# Mutating a nanobody against a Sulfurimonas DUF255 protein

The target is a DUF255 domain-containing protein from Sulfurimonas, and the sequence used here may cover just one of its domains.

Target sequence: MRKLLLIALLATLSFAQSYKDFARDYGYETVYSVAFAKAKKEKKPILMVQVTNYCPWCRKLEKKVLAKEKINTDIHKRFIPLIVNREEAVLPKRFTTPIVPVTYIIDYKDDTKFTKIMGYKNKKDFAHLIK

Starting nanobody (VHH): EVQLVESGGGLVQAGGSLRLSCAASGFTVSEVISYWYRQAPGKEREWVAAIYTNGGTNYADSVKGRFTISRDNSKNTVYLQMNSLKPEDTAVYYCNVLIFSDEGFGFHYWGQGTQVTVSS

Here is the predicted structure of the unmutated complex.
């Protein structure tokens, strides 16, 4: 009983770095330069989600919004999806904001052209904002 | 009002050590995530280390084994112990904290930075 709970607690501790698990499970790129090269080739904008470790609003966005089948399907259809962790990524200065989570929609021809979704949005609002 | 004041920077020879301090006010350091970042001339600002609310830590690969982040809750202060310093560690070092709101986001607050120069 208690040893099984310790194994479960160790699994929940790995959620502090769960953005890579999210990226694997939902087909997100994790490296900006790779995503941008793919965006140019496919002529699709990038949807870049910026997160940090131990960010409860980031985990909520991943689980309650981005992981939903319809939204994930729509995102893959229209965008090159990218998720980056600020503790690991070195990004151009233009993608710096004091708020996390943040979602950038970045033009594939000119990555100085983008819009931002600041903070957590519920499923309905997020789906509307990426239309 | 959130304030962060870094100190302890300076000139040091390669192989030497420095301890940076970040005195915090307007919040309790044990209740937030604290970071050190650095920016070398002509380069983008980069993450160096984190200490989380539970006391867990994480480091950039370039500093693992040489740098240690810590905090002293009684002094409301975050530290960066930097050992085995190299010329490529030359940068302005910034203290940063991430404070979460109930409005769906975390917000980063920055100090003014302290210069570290490592001579060969």
């Amino acid at each position: 009983m208690r040893k099984l709970l310790l194994i479960a607690l160790l699994a929940t501790l790995s959620f502090a770095q769960s953005y890579k698990d999210f990226a694997r499970d939902y087909g997100y790129e994790t490296v900006y330069s790779v995503a941008f090269a793919k965006a140019k080739k496919e002529k699709k904008p990038i949807l870049m989600v910026q997160v940090t470790n131990y960010c409860p609003w980031c985990r909520k966005l991943e689980k309650k919004v981005l992981a939903k089948e319809k939204i994930n399907t729509d995102i893959h259809k229209r965008f090159i999806p990218l998720i980056v962790n600020r503790e690991e990524a070195v990004l151009p200065k233009r993608f710096t904001t004091p708020i996390v989570p943040v979602t950038y929609i970045i033009d594939y021809k000119d990555d100085t052209k983008f819009t931002k979704i600041m903070g957590y949005k519920n499923k309905k609002d997020f789906a509307h904002l990426i239309k | 009002e959130v304030q962060l004041v870094e100190s302890g920077g300076g000139l040091v020879q390669a192989g030497g050590s420095l301890r940076l301090s970040c005195a915090a006010s307007g919040f309790t350091v044990s209740e937030v995530i604290s970071y050190w970042y650095r920016q070398a001339p002509g380069k983008e600002r980069e993450w160096v280390a984190a200490i989380y609310t539970n006391g867990g830590t994480n480091y950039a690969d370039s500093v693992k084994g040489r740098f240690t982040i810590s905090r002293d809750n009684s002094k409301n202060t975050v530290y960066l112990q930097m050992n085995s310093l190299k010329p490529e560690d030359t940068a302005v070092y910034y203290c940063n904290v991430l404070i979460f709101s109930d409005e769906g986001f975390g917000f980063h607050y920055w100090g003014q930075g302290t210069q570290v120069t490592v001579s060969s």

The site is mostly loops: target residues Thr52 to Cys55, Arg86 and Glu87, Lys93, Pro98 to Pro101, and Gly119 and Tyr120. Pro56 and Trp57 contribute from a helix. Numbering runs sequentially along each chain and follows no antibody scheme.

All structures and binding effects described here come from computation, not experiment. Each design is built on the running best, initially the starting nanobody, and compared with it. Mutations are always in the binder.

## Y52E + G104K

With Y52E + G104K, predicted binding is much weaker, and no reliable pose emerges. In CDR2, the binder's Tyr52 hydrogen-bonds to the target's Asn53 and Glu87 and packs against both, as well as Tyr54. In CDR3, Gly104 makes a backbone hydrogen bond with the target's Tyr120. Glutamate at 52 might repel Glu87, though either mutation could be responsible.

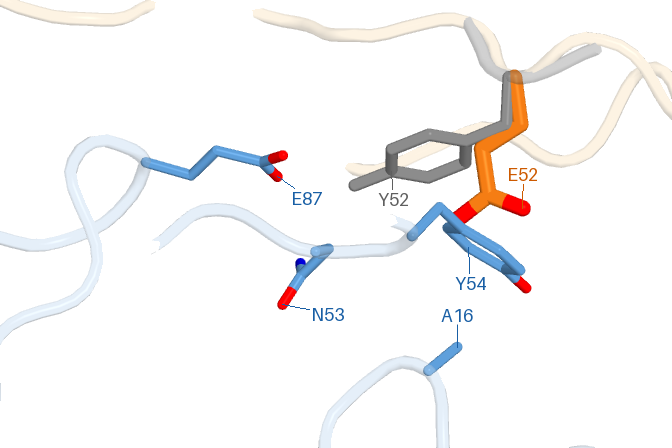
Y52E laid onto the earlier pose near Asn53, Tyr54 and Glu87, with the old side chain gray, the new one orange and target residues blue. In every panel, a dashed line is a polar contact in that particular model; some don't hold up in repeat predictions, and the text doesn't count them.

## Y52N + G104W

Y52N + G104W is predicted to destabilize the complex greatly, leaving its geometry uncertain. Asparagine can form hydrogen bonds but lacks tyrosine's reach and flat packing surface. Tryptophan adds a bulky ring where the binder's backbone meets the target's Tyr120.

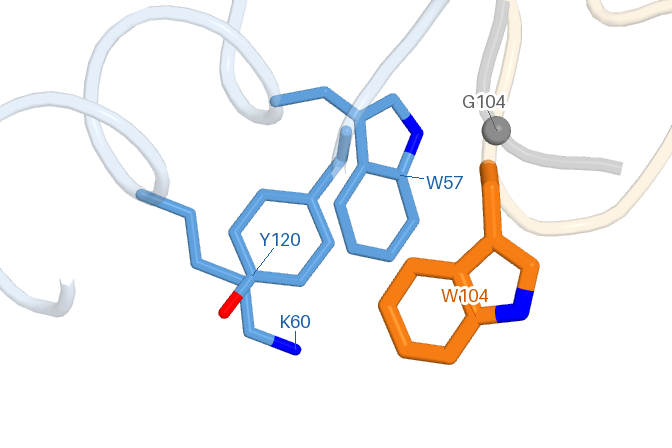
G104W with the target's Trp57, Lys60 and Tyr120.

## F100W + G106I

Predicted affinity decreases sharply with F100W + G106I, and the binder cannot be placed with confidence. Both positions are in CDR3, where Phe100 rests on the target's Cys55 and Pro56, and Gly106 pairs backbone to backbone with the target's Val100. Both replacements are larger, so crowding is a plausible cause.

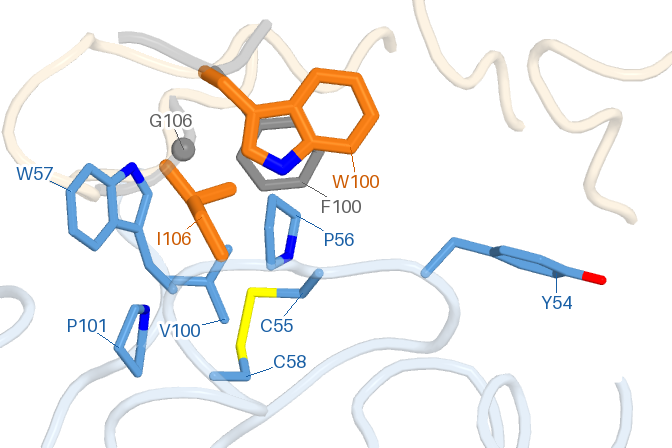
F100W + G106I laid onto the earlier pose, around the target's Cys55, Pro56, Trp57 and Val100.

## F100E + F107L

F100E + F107L is expected to hurt binding. The binder's Glu100 still touches the target's Pro56 but loses Cys55. Farther along CDR3, Phe107 covers the target's Pro98 and Ile99, whereas leucine reaches only Pro98. Thinner nonpolar packing may explain the result, but the two losses cannot be weighed separately.

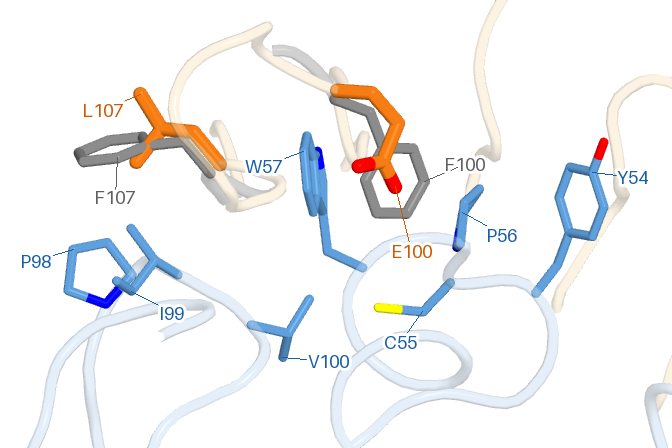
F100E + F107L with the target's Cys55, Pro56, Pro98 and Ile99.

## Y35T + F107Q

For Y35T + F107Q, predicted binding is far weaker, with no dependable model of the complex. The binder's Tyr35, in CDR1, packs against the target's Glu87, which threonine may be too short to reach. Glutamine simultaneously replaces the ring lying on the target's Pro98 and Ile99, so the cause is unresolved.

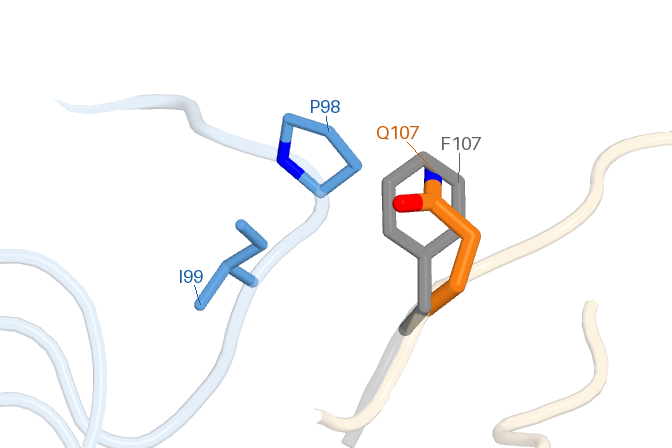
F107Q laid onto the earlier pose beside the target's Pro98 and Ile99.

## Y52I + G106S

Y52I + G106S is expected to hurt badly, and the pose becomes uncertain. Isoleucine cannot make Tyr52's side-chain hydrogen bonds at the target's Asn53 and Glu87. Serine adds a small side chain where the binder's backbone meets the target's Val100, but its own effect is unknown.

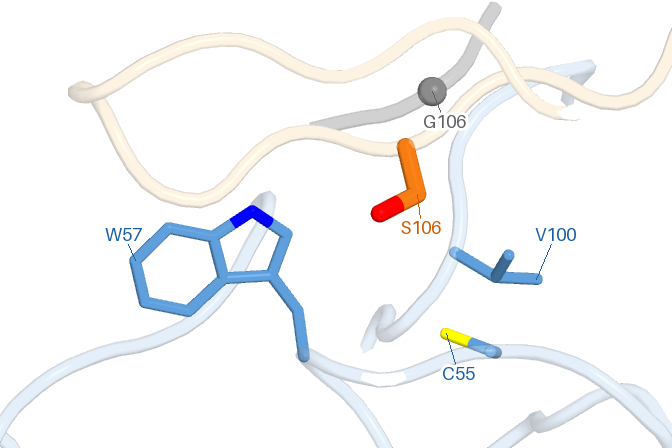
G106S with the target's Cys55, Trp57 and Val100.

## G56I

With G56I, predicted affinity increases, and this design becomes the running best. Gly56, in CDR2, has no consistent contact with the target, while isoleucine just grazes the target's Tyr54. A little nonpolar surface beside that ring may help, although so light a touch hardly explains the gain. The designs that follow carry Ile56.

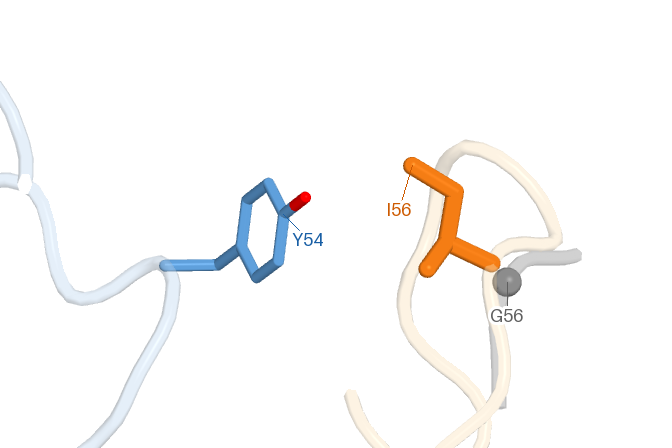
G56I beside the target's Tyr54.

## T28S

T28S leaves predicted binding essentially unchanged. Neither threonine nor serine at this CDR1 position makes steady contact with the target, so the lost methyl group probably matters little. The running best keeps Thr28.

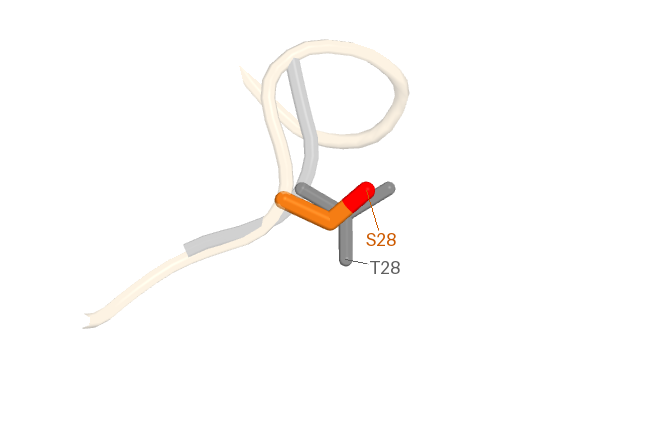
T28S, with no target residue close enough to be drawn.

## F105E

F105E is predicted to destabilize the complex severely, and no trustworthy pose remains. The binder's Phe105, in CDR3, packs against the target's Ile99. Glutamate removes that ring and brings a charge, which likely makes it a poor partner for a hydrocarbon side chain.

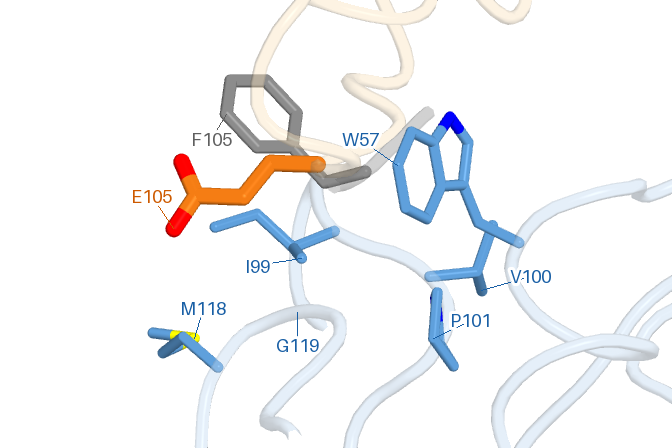
F105E with the target's Trp57, Ile99, Val100, Pro101 and Met118.

## G104I

Predicted binding is much weaker with G104I. The binder's Ile104 keeps the backbone hydrogen bond to the target's Tyr120 and adds packing against Trp57 and Tyr120. Elsewhere, the binder's Leu98 loses a contact it has with the target's Thr52 in the running best.

These contacts do not readily explain so large a drop. Since lysine and tryptophan here also appear in much poorer designs, CDR3 may depend on a backbone shape that glycine adopts most easily.

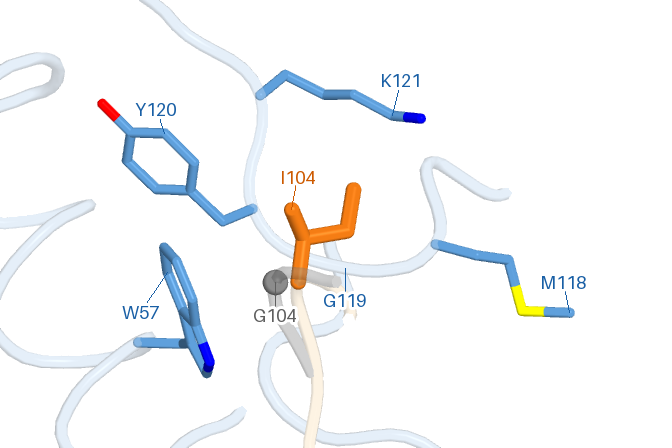
G104I with the target's Trp57, Gly119 and Tyr120.

## Y52L + F107V

Y52L + F107V brings a steep decrease in predicted affinity and leaves the binder's placement in doubt. Leucine offers no hydroxyl to the target's Asn53 and Glu87, and valine has less surface than phenylalanine to lay on Pro98 and Ile99. Either loss could contribute.

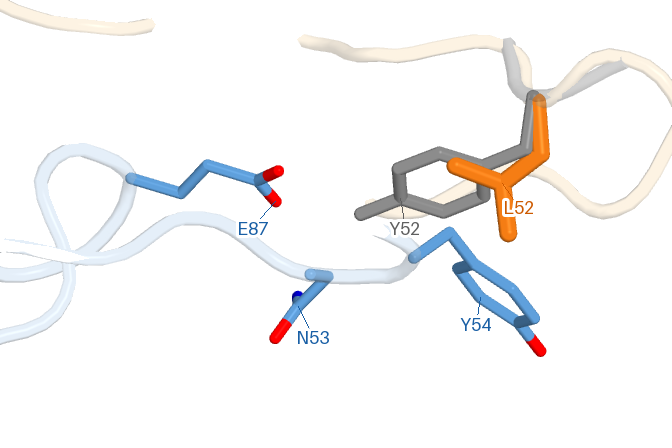
Y52L laid onto the earlier pose near the target's Asn53, Tyr54 and Glu87.

## S101N

S101N is expected to hurt considerably, with no convincing pose. The binder's Ser101, in CDR3, has a backbone hydrogen bond with the target's Trp57. Asparagine could in principle keep such a bond, so the contact alone does not explain the outcome. Serine may help hold the loop's shape.

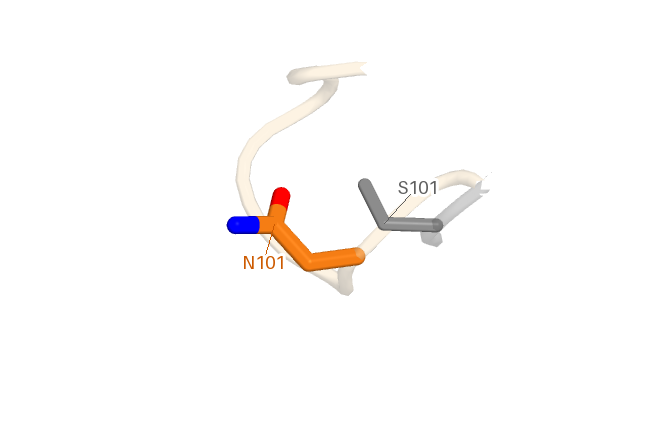
S101N, with no target residue near enough to be shown.

## Y52I

With Y52I alone, predicted binding is far weaker and the pose is again unreliable. This isolates the binder's position 52: replacing its tyrosine is enough to cause a large drop. Together with the glutamate, asparagine and leucine designs, it suggests that the target's Asn53, Tyr54 and Glu87 favor a ring and a hydroxyl in one side chain.

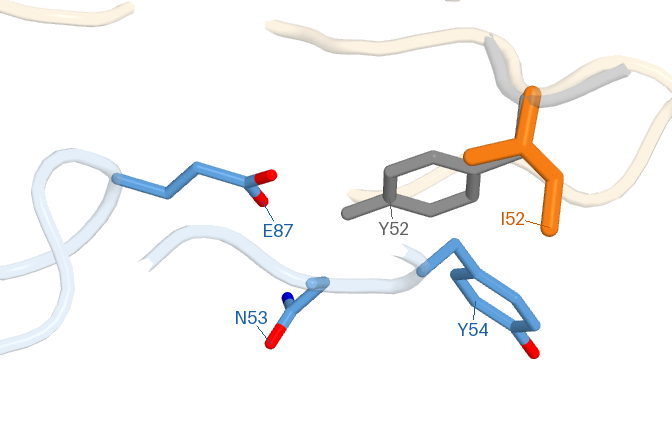
Y52I laid onto the earlier pose beside the target's Asn53, Tyr54 and Glu87.

## F100Y + F105Y

F100Y + F105Y is predicted to destabilize the complex substantially, and no clear binding mode emerges. Each mutation adds only a hydroxyl, one to the ring on the target's Cys55 and Pro56, the other to the ring on Ile99. At least one position may lack room or a hydrogen-bonding partner for it.

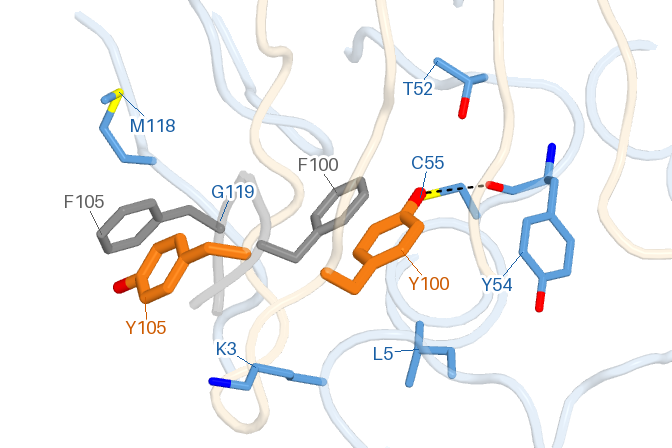
F100Y + F105Y with the target's Thr52, Tyr54, Cys55, Met118 and Gly119.

## F105I

Predicted affinity falls a long way with F105I, and the model cannot settle on a pose. Isoleucine is nonpolar, like the phenylalanine that lies against the target's Ile99, but it is shorter and branched. Hydrophobicity alone therefore seems insufficient, and the ring's size and shape probably matter.

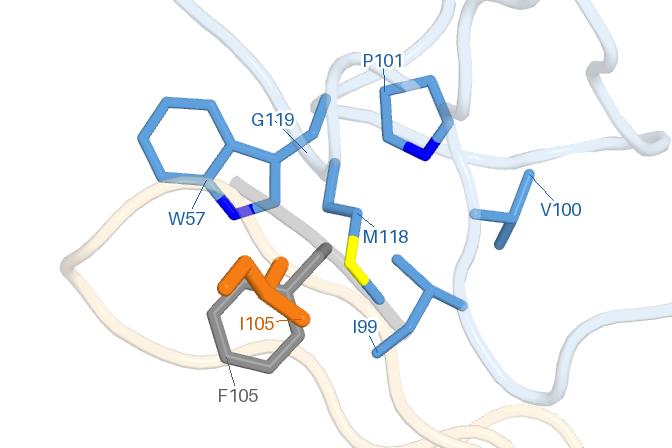
F105I with the target's Trp57, Ile99, Val100, Pro101 and Met118.

## F100I + F105Y

F100I + F105Y is expected to hurt greatly, again without a credible pose. The binder loses its ring against the target's Cys55 and Pro56 and gains a hydroxyl on the ring beside Ile99. Both designs containing Tyr105 fare poorly, but both also alter position 100, so neither isolates its effect.

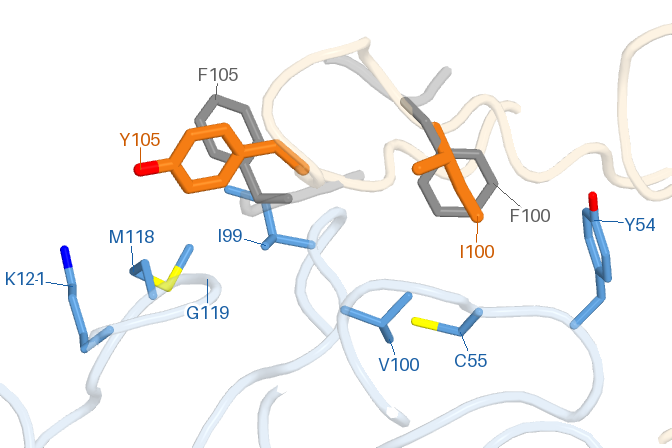
F100I + F105Y with the target's Tyr54, Cys55, Ile99 and Val100.

## F107R + H108F

With F107R + H108F, predicted binding is stronger, and this design becomes the running best. In CDR3, Arg107 keeps the packing on the target's Ile99 but gives up Pro98. Phe108 loses histidine's hydrogen bond to the target's Arg86, yet retains the backbone bond with Pro98 and extends its packing from Pro98 alone to Arg86, Ile99 and Val100 as well. The binder's Leu98 loses its contact with the target's Thr52.

The new ring may cover this largely nonpolar patch well enough to offset those losses, with arginine's long stem lying on Ile99. Neither mutation is tested alone, so the credit belongs to the pair.

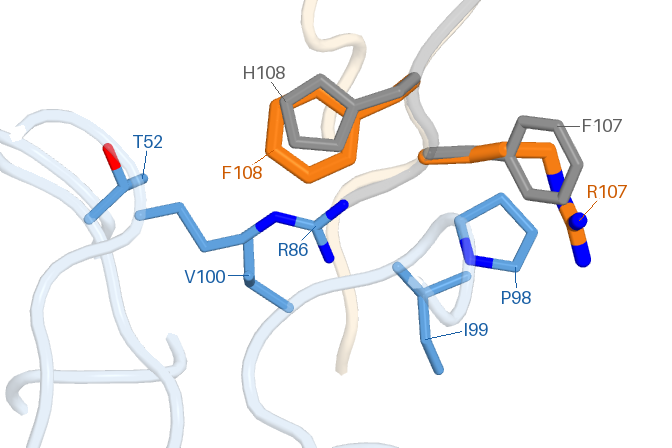
F107R + H108F with the target's Arg86, Pro98, Ile99 and Val100.

## The resulting nanobody

The best design overall carries G56I + F107R + H108F. Its predicted binding is much stronger than the starting nanobody's, and its interface is modelled with confidence.

Final sequence: EVQLVESGGGLVQAGGSLRLSCAASGFTVSEVISYWYRQAPGKEREWVAAIYTNGITNYADSVKGRFTISRDNSKNTVYLQMNSLKPEDTAVYYCNVLIFSDEGFGRFYWGQGTQVTVSS

In this model, the binder's Tyr35 also hydrogen-bonds to the target's Thr52 and Glu87, and framework residue Glu44 packs against the target's Lys93.

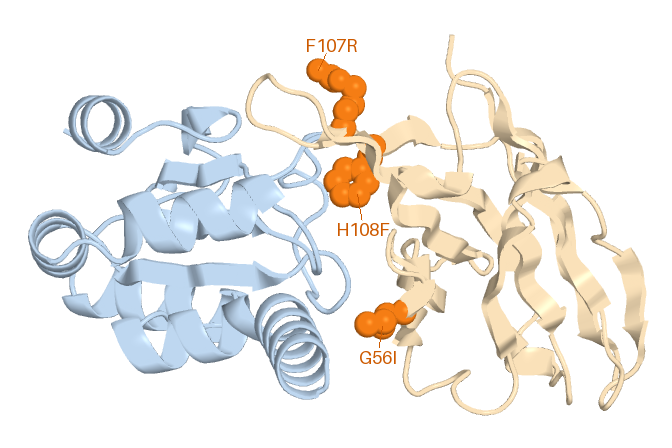
The final complex, with the target pale blue, the binder pale orange and side chains that differ from the start as orange spheres.

## What this target wants from a binder

Around the target's Asn53, Tyr54 and Glu87, the predictions favor tyrosine at binder position 52, supplying both packing and hydrogen bonds. The binder's Ile33, Tyr35 and Trp47 also pack here, though none is varied alone. Isoleucine is preferred to glycine at nearby position 56.

Along the target's Pro98 to Val100, they favor nonpolar cover: phenylalanine at binder position 105, and Arg107 paired with Phe108. Phe100 is worth keeping against the target's Cys55 and Pro56, although its replacements all come with a second mutation.

CDR3 also makes backbone hydrogen bonds through positions 101, 104, 106 and 108. The predictions favor keeping Ser101 and Gly104 small, and probably Gly106 too, on less direct evidence. They argue against enlarging these three residues, even when that adds contacts, and against trading Tyr52 or Phe105 for aliphatic or acidic side chains.